Scientist: The target is a DUF2694 domain-containing protein from Mycobacteriaceae.

Its sequence is: MAAQTYIEASRDAALVVEVDPWGAVIRVQLEREVTRSWDAGTLGERIVRLYRLAALRGRCDERERMNEDGADLAPSAAYPSRGEIDEYRRTIDF

The starting minibinder, 89 residues long, is: MSEEDYEYLIQLMQNGLGDKIDVLVKVGNVLIFVAKSDSDDAAARFAEYEEAVREVAEKYRDRGATYAAESDKNPDGTTLYIIVLQVRD

A model of the two together, with the target as the first chain:
């Protein structure tokens, strides 16, 4: 089975962040139009927000995997629920 | 901003953290540094890199240079370090 990664992107895919299942950042990709339109502070903040969303998805999947193996982990800050991920996704308005 | 200033910053970051850097790229006029780590060494290097980037941004302030340095602590104890430098030519 191919290794899974988690990708999140701005609405027009001009900024893309990809993380692996262990939370390492694999890639940050941006289109040239973003370099013209967004100042550095905006870009940095948006990279963090896309990273966090992608990483949260991986943590949710990890919790589900551990529970399939017999763990009994409730949602927490380290292992968010699907609902918490959906709420965070709604904050991504770029 | 001269390519020499970009090369200086890239070399500084590579010499310090090397393989521990997750992303170090230049896209157009934007330099991006990303590293995720739980080490004290990474924290110290991040502070060093922020100061170096700030000095370059100051050098090009009249050309609209800006930068950001951010850190974000993860629940697993690691910290995400990000530096973005944008210099208009």
């Amino acid at each position: 089975m191919a290794a899974q990664t988690y990708i999140e992107a701005s609405r027009d895919a001009a900024l893309v962040v990809e993380v692996d299942p262990w939370g390492a950042v694999i890639r940050v990709q941006l289109e040239r139009e973003v370099t013209r339109s967004w100042d550095a502070g905006t870009l940095g903040e948006r990279i963090v927000r896309l990273y966090r969303l992608a990483a949260l998805r991986g943590r949710c999947d990890e919790r589900e995997r551990m529970n399939e193996d017999g763990a009994d982990l409730a949602p927490s800050a380290a292992y968010p629920s699907r609902g918490e991920i959906d709420e965070y996704r709604r904050t991504i308005d770029f | 901003m001269s390519e020499e200033d970009y090369e200086y910053l890239i070399q500084l970051m590579q010499n310090g953290l090397g393989d521990k850097i997750d992303v170090l790229v230049k896209v157009g006029n934007v330099l991006i540094f990303v590293a995720k780590s739980d080490s004290d060494d990474a924290a110290a290097r991040f502070a060093e890199y922020e100061e170096a980037v700030r000095e370059v941004a100051e050098k090009y302030r009249d050309r609209g240079a800006t930068y950001a340095a951010e850190s974000d602590k993860n629940p697993d104890g690691t910290t995400l370090y990000i530096i973005v430098l944008q210099v208009r030519d």

Where do they meet?

Colleague: Four binder strands lie against the target's helix from A40 to Y51, its loop and strand from W22 to L30, and the stretch around T35. The structures and binding effects are all predictions, not measurements, and may be mistaken.

Scientist: Binder A68, on strand 3, rests against target A40. What happens to binding with A68N?

Colleague: It is predicted to stay level. The asparagine reaches target G41 as well as A40, apparently to little benefit. The starting design remains our reference, the best so far.

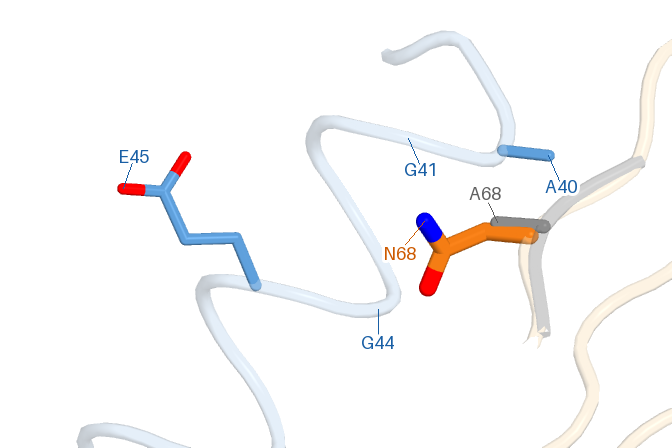
A68N is shown near target A40, G41, G44 and E45, with the old side chain gray, the new one orange and target residues blue. In every panel, a dashed line is a polar contact in that particular model; a bond that most other predictions lack is treated as absent in the text.

Scientist: Binder V30, on strand 2, touches target T35, while binder N74, on strand 3, lies against target Y51 and hydrogen-bonds to it. Tighter or looser after V30S and N74R?

Colleague: Looser, by prediction. No reliable pose emerges, so the new contacts are unknown. Losing a nonpolar contact or disturbing the hydrogen bond could each be responsible.

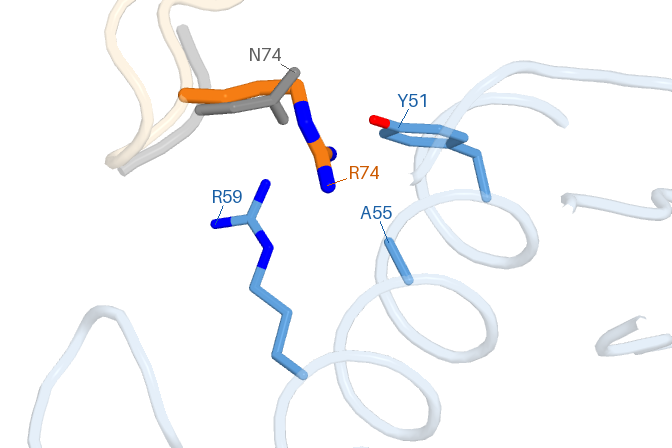
N74R is overlaid on the earlier pose near target Y51, A55 and R59.

Scientist: Binder D22, on strand 1, touches target V25, and binder I82, on strand 4, meets target I47 and V48. Is binding stronger or weaker with D22E and I82K?

Colleague: Neither; it is modelled as about equal. The pose shifts, with E22 hydrogen-bonding to target Y51 and K82 lying against target V48. The binder gains contacts with target V28 but loses some with V25, L30 and W22, so the changes may cancel. The reference stays.

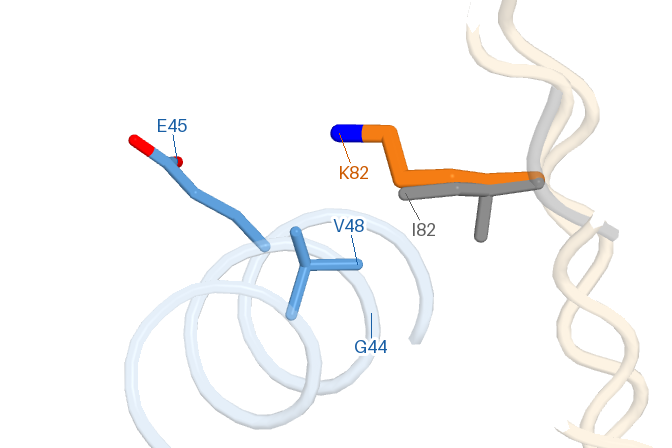
I82K appears near target G44, E45 and V48, with the old binder overlaid on the new pose.

Scientist: On binder strand 4, L80 touches target Y51, and V84 touches target A40 and L43. What is expected of L80A with V84I?

Colleague: Probably diminished binding, with no dependable predicted pose. Alanine may cover the tyrosine poorly, or isoleucine may crowd the helix, but this design cannot separate the two.

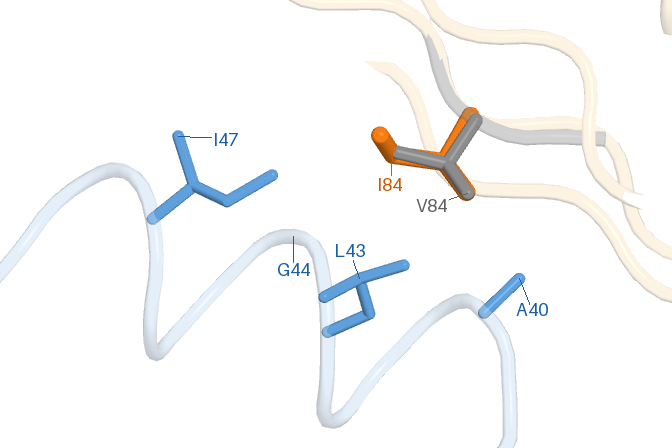
V84I is shown with target A40, L43, G44 and I47.

Scientist: Binder E70, on strand 3, only grazes target G41, G44, E45 and V48. Suppose I claim that E70R binds about as well as the reference. True or false?

Colleague: False; it is predicted to bind far better and becomes the reference. Arginine settles against target G44, E45 and V48, although binder I32 loses contact with target L30, and binder I82 with target V48. The likely gain comes from removing a negative charge beside target E45 while laying a long side chain along the helix.

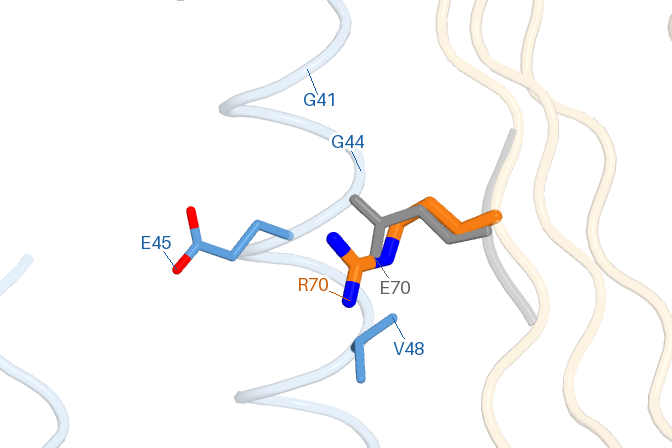
E70R is shown with target G41, G44, E45 and V48.

Scientist: In that reference, binder D72, on strand 3, touches target V48, and binder I82 touches target I47. What happens with D72V and I82L?

Colleague: Predicted binding improves, and both mutations join E70R in the reference. V72 keeps the contact with target V48, and L82 covers target G44 and I47. Binder T66 gains a hydrogen bond to the target's A40 backbone, while binder R70 leaves target G44 and E45. Valine may suit its nonpolar neighbor better than aspartate, and leucine may fit the helix better, but neither can be credited alone.

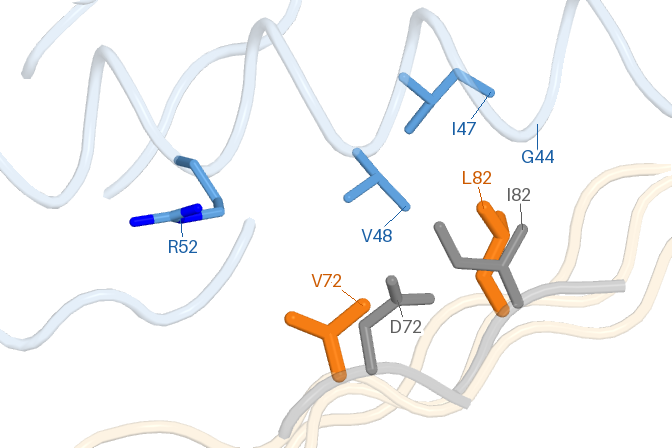
I82L and D72V are shown with target G44, I47, V48 and R52.

Scientist: Binder V72 now sits on target V48, and binder V84 on target A40 and L43. Tighter or looser after V72T and V84L?

Colleague: Much looser, the prediction says. T72 adds a hydrogen bond to target R52 and L84 reaches target I47, yet binder T66 loses its hydrogen bond, and binder R70 and V23 lose target V48 and V28, respectively. Perhaps leucine props the sheet away from the helix, or threonine is too polar there. New contacts need not mean a better fit.

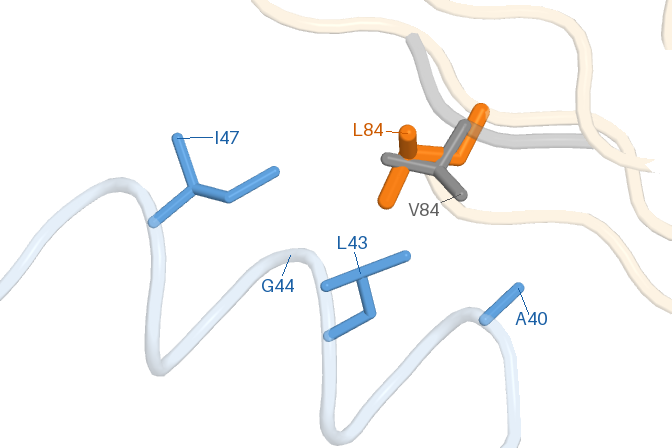
V84L is shown with target A40, L43, G44 and I47.

Scientist: Binder S71 and L85, on strands 3 and 4, have no lasting target contact. Which word fits S71T with L85I, stronger or weaker?

Colleague: Neither; computed binding is about equal. Binder V72 picks up target Y51, but neither new residue engages the target. Side chains alternate faces along a strand, so these probably point away.

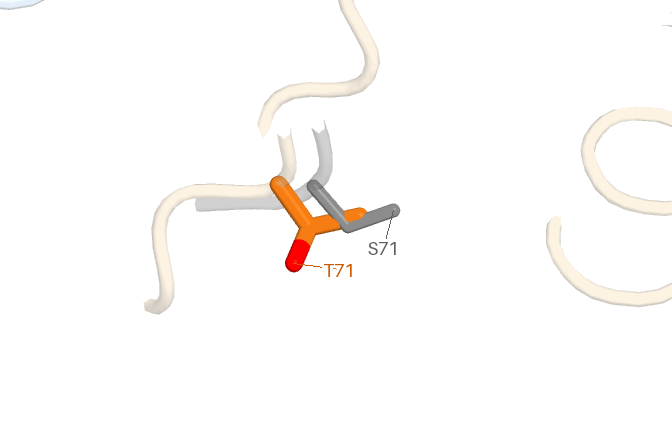
S71T is shown with no target residue close enough to draw.

Scientist: What should we expect from L85I alone, at that same noncontacting position?

Colleague: Probably no change in predicted binding. Binder I85 stays clear of the target, and a new contact between binder T66 and target D39 seems to matter little. The reference keeps S71 and L85.

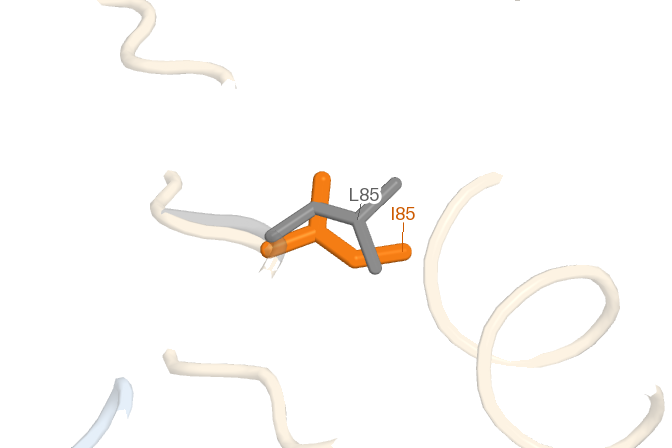
L85I is shown with no target residue in drawing range.

Scientist: Binder N15, on helix 1, makes no consistent target contact. N15E and the reference bind about equally: true or false?

Colleague: True, as modelled. The glutamate finds no partner either, so its charge is presumably too distant to matter.

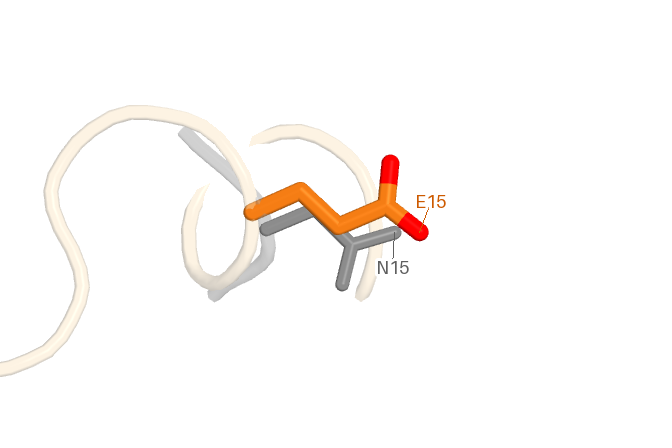
N15E is shown with no target residue near enough to include.

Scientist: Binder M13 and G16, on the same helix, also lack stable target contacts. What happens with M13F and G16K?

Colleague: Binding is expected to stay level. Neither new side chain engages the target. Binder V23 slides from target R27 and V28 to V25 and I26, while the binder's own V25 takes up target V28, seemingly an even exchange.

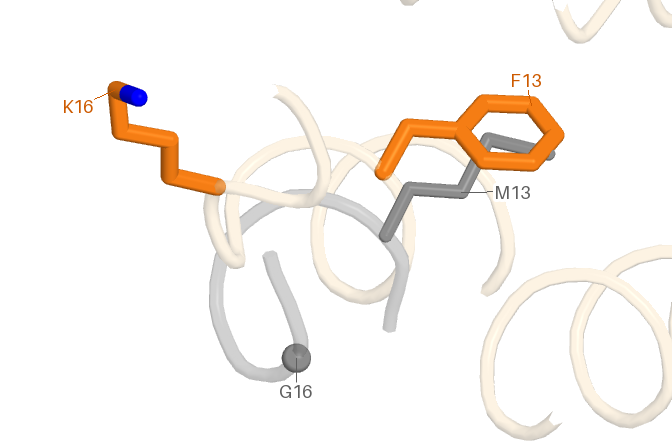
M13F and G16K are shown with no target residue close enough to draw.

Scientist: Binder K36, on strand 2, hydrogen-bonds to the target's W22 backbone and touches its G23. Binder Y67, on strand 3, just brushes target A40. Tighter or looser after K36L and Y67W?

Colleague: Neither, really, in the prediction. L36 gives up the hydrogen bond but lies against target G23 and A24, which may compensate. W67 still only skims target A40.

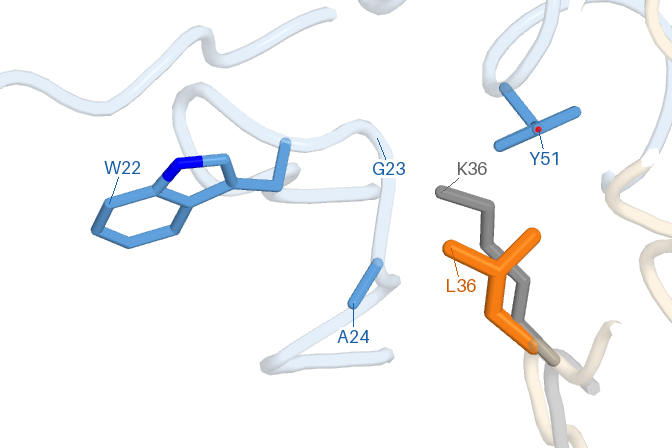
K36L is shown with target W22, G23, A24 and Y51.

Scientist: Binder T66, on strand 3, and R88, in a loop, hydrogen-bond to the target backbone at A40 and W38, respectively. Stronger or weaker with T66D and R88K?

Colleague: Neither; predicted binding is about equal. Both bonds disappear, leaving D66 grazing target A40 and K88 without a regular partner. The contacts don't explain why this costs so little, though these bonds may simply be dispensable.

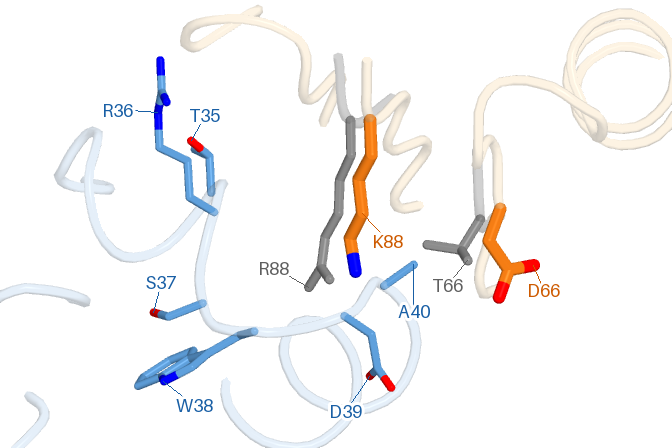
R88K and T66D are shown beside target T35 through A40.

Scientist: The reference's R70 rests on target V48. What is the expected outcome of R70H?

Colleague: Binding is expected to be unchanged, so the reference keeps arginine. Histidine touches target G44 and V48. Since it is usually neutral, this suggests that covering the helix without a negative charge matters more than carrying a positive one.

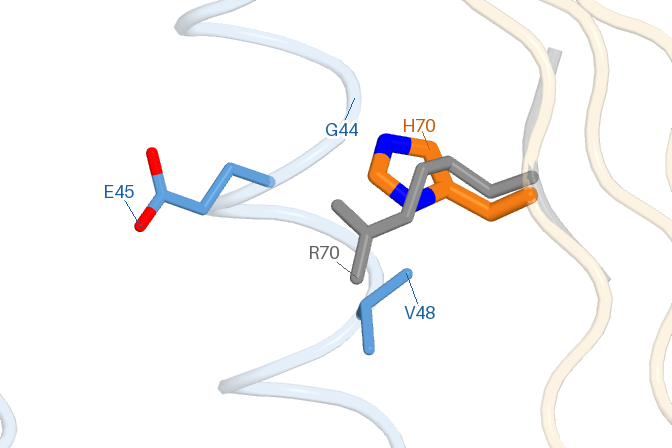
R70H is shown with target G44, E45 and V48.

Scientist: Binder R70 touches target V48, and binder L80 touches target Y51. R70F with L80A binds about as well as the reference: true or false?

Colleague: False; it is predicted to bind far worse. F70 covers target G44, E45 and V48, and A80 still reaches target Y51, but with a much smaller side chain. Both designs containing L80A fare poorly, which casts suspicion on it, though neither isolates it and phenylalanine could contribute.

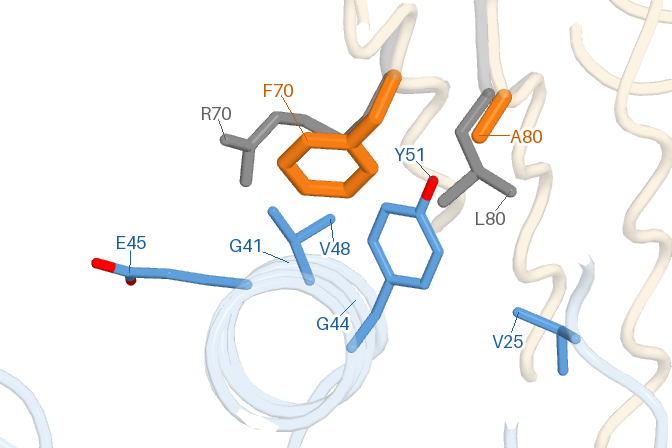
R70F and L80A are shown with target V25, G44, E45, V48 and Y51.

Scientist: Again binder R70 starts on target V48, with binder V84 on target A40 and L43. What happens with R70Y and V84G?

Colleague: Predicted binding deteriorates sharply. Y70 lies along target G44, E45 and V48 and hydrogen-bonds to the backbone of G41 and E45. Binder G84, however, loses target L43 and hardly reaches A40. Glycine may leave a cavity and loosen the strand, although the tyrosine's own effect is unresolved.

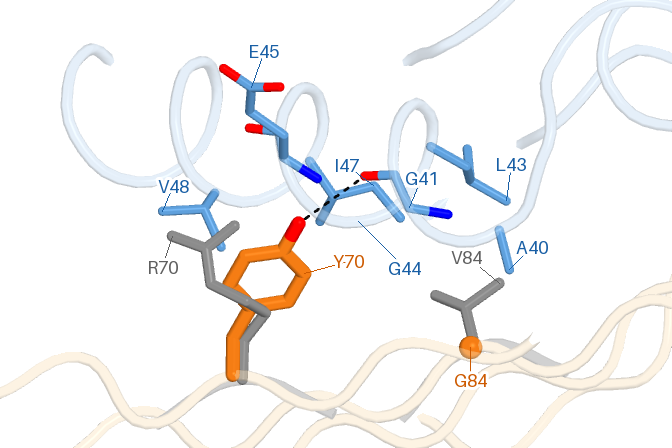
R70Y and V84G are shown with target A40, G41, L43, G44, E45 and V48.

Scientist: Binder I32, on strand 2, touches target L30 and I47 in the reference. Tighter or looser after I32S?

Colleague: Far looser, as computed, and here a single mutation is responsible. Serine scarcely reaches target L30 and loses I47, and binder T66 loses its hydrogen bond too. Isoleucine probably fills a nonpolar space between the target's strand and helix that a small polar residue cannot.

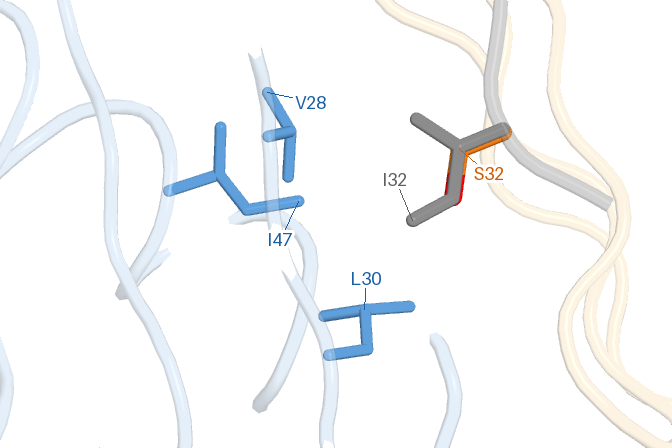
I32S is shown with target V28, L30 and I47.

Scientist: Binder Q86, on strand 4, hydrogen-bonds to the target backbone at T35, W38 and A40 and touches D39. Binder R70 meets target V48. Stronger or weaker with R70E and Q86N?

Colleague: Much weaker, by prediction. E70 still touches target V48 but restores the negative charge near target E45. The shorter N86 keeps the bonds to target T35 and W38 but merely rests against A40. Given the earlier E70R result, the reversal is a likely cause, and asparagine's share is uncertain.

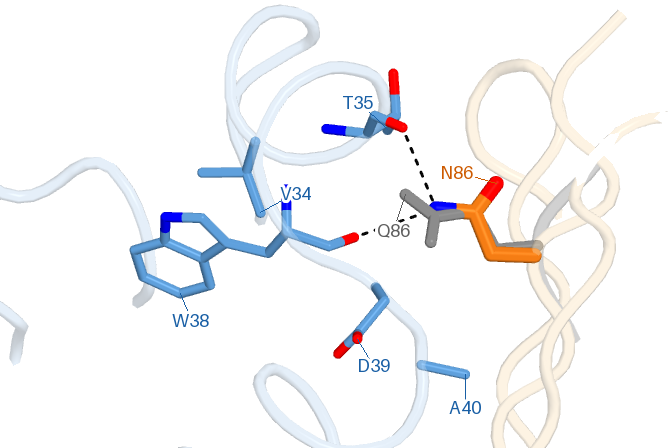
Q86N is shown with target V34, T35, W38, D39 and A40.

Scientist: Which design is best overall?

Colleague: The one carrying E70R, D72V and I82L. It has a confidently modelled interface and is predicted to bind far better than the start.

Its sequence is: MSEEDYEYLIQLMQNGLGDKIDVLVKVGNVLIFVAKSDSDDAAARFAEYEEAVREVAEKYRDRGATYAARSVKNPDGTTLYLIVLQVRD

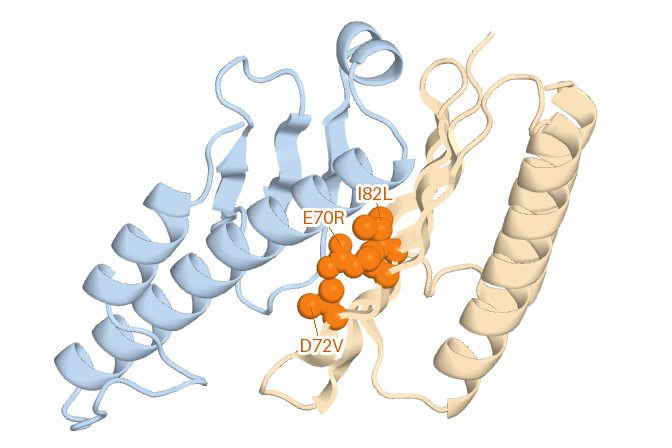
The final complex shows the target in pale blue and the binder in pale orange, with the E70R, D72V and I82L side chains as orange spheres.

Scientist: So what does this target want from a binder?

Colleague: The predictions favor a largely nonpolar sheet face fitted closely to the target's helix and neighboring strand. The clearest evidence is for binder I32, bridging target L30 and I47, and for arginine or histidine at binder position 70, near target E45 and V48.

Paired mutations give less direct support to binder V72 against target V48, L82 against G44 and I47, L80 against Y51, and a valine-sized residue at 84 against A40 and L43. The best design also keeps binder V30 on target T35, and the amides of binder N74 and Q86 bonded to target Y51 and the target backbone, respectively.

The predictions argue against glutamate at binder position 70 and a small polar residue at 32, and more tentatively against shrinking 80 or changing the size of 84. The mutations tried on the binder's first helix and at 36, 66, 67, 68, 71, 85 and 88 make little predicted difference.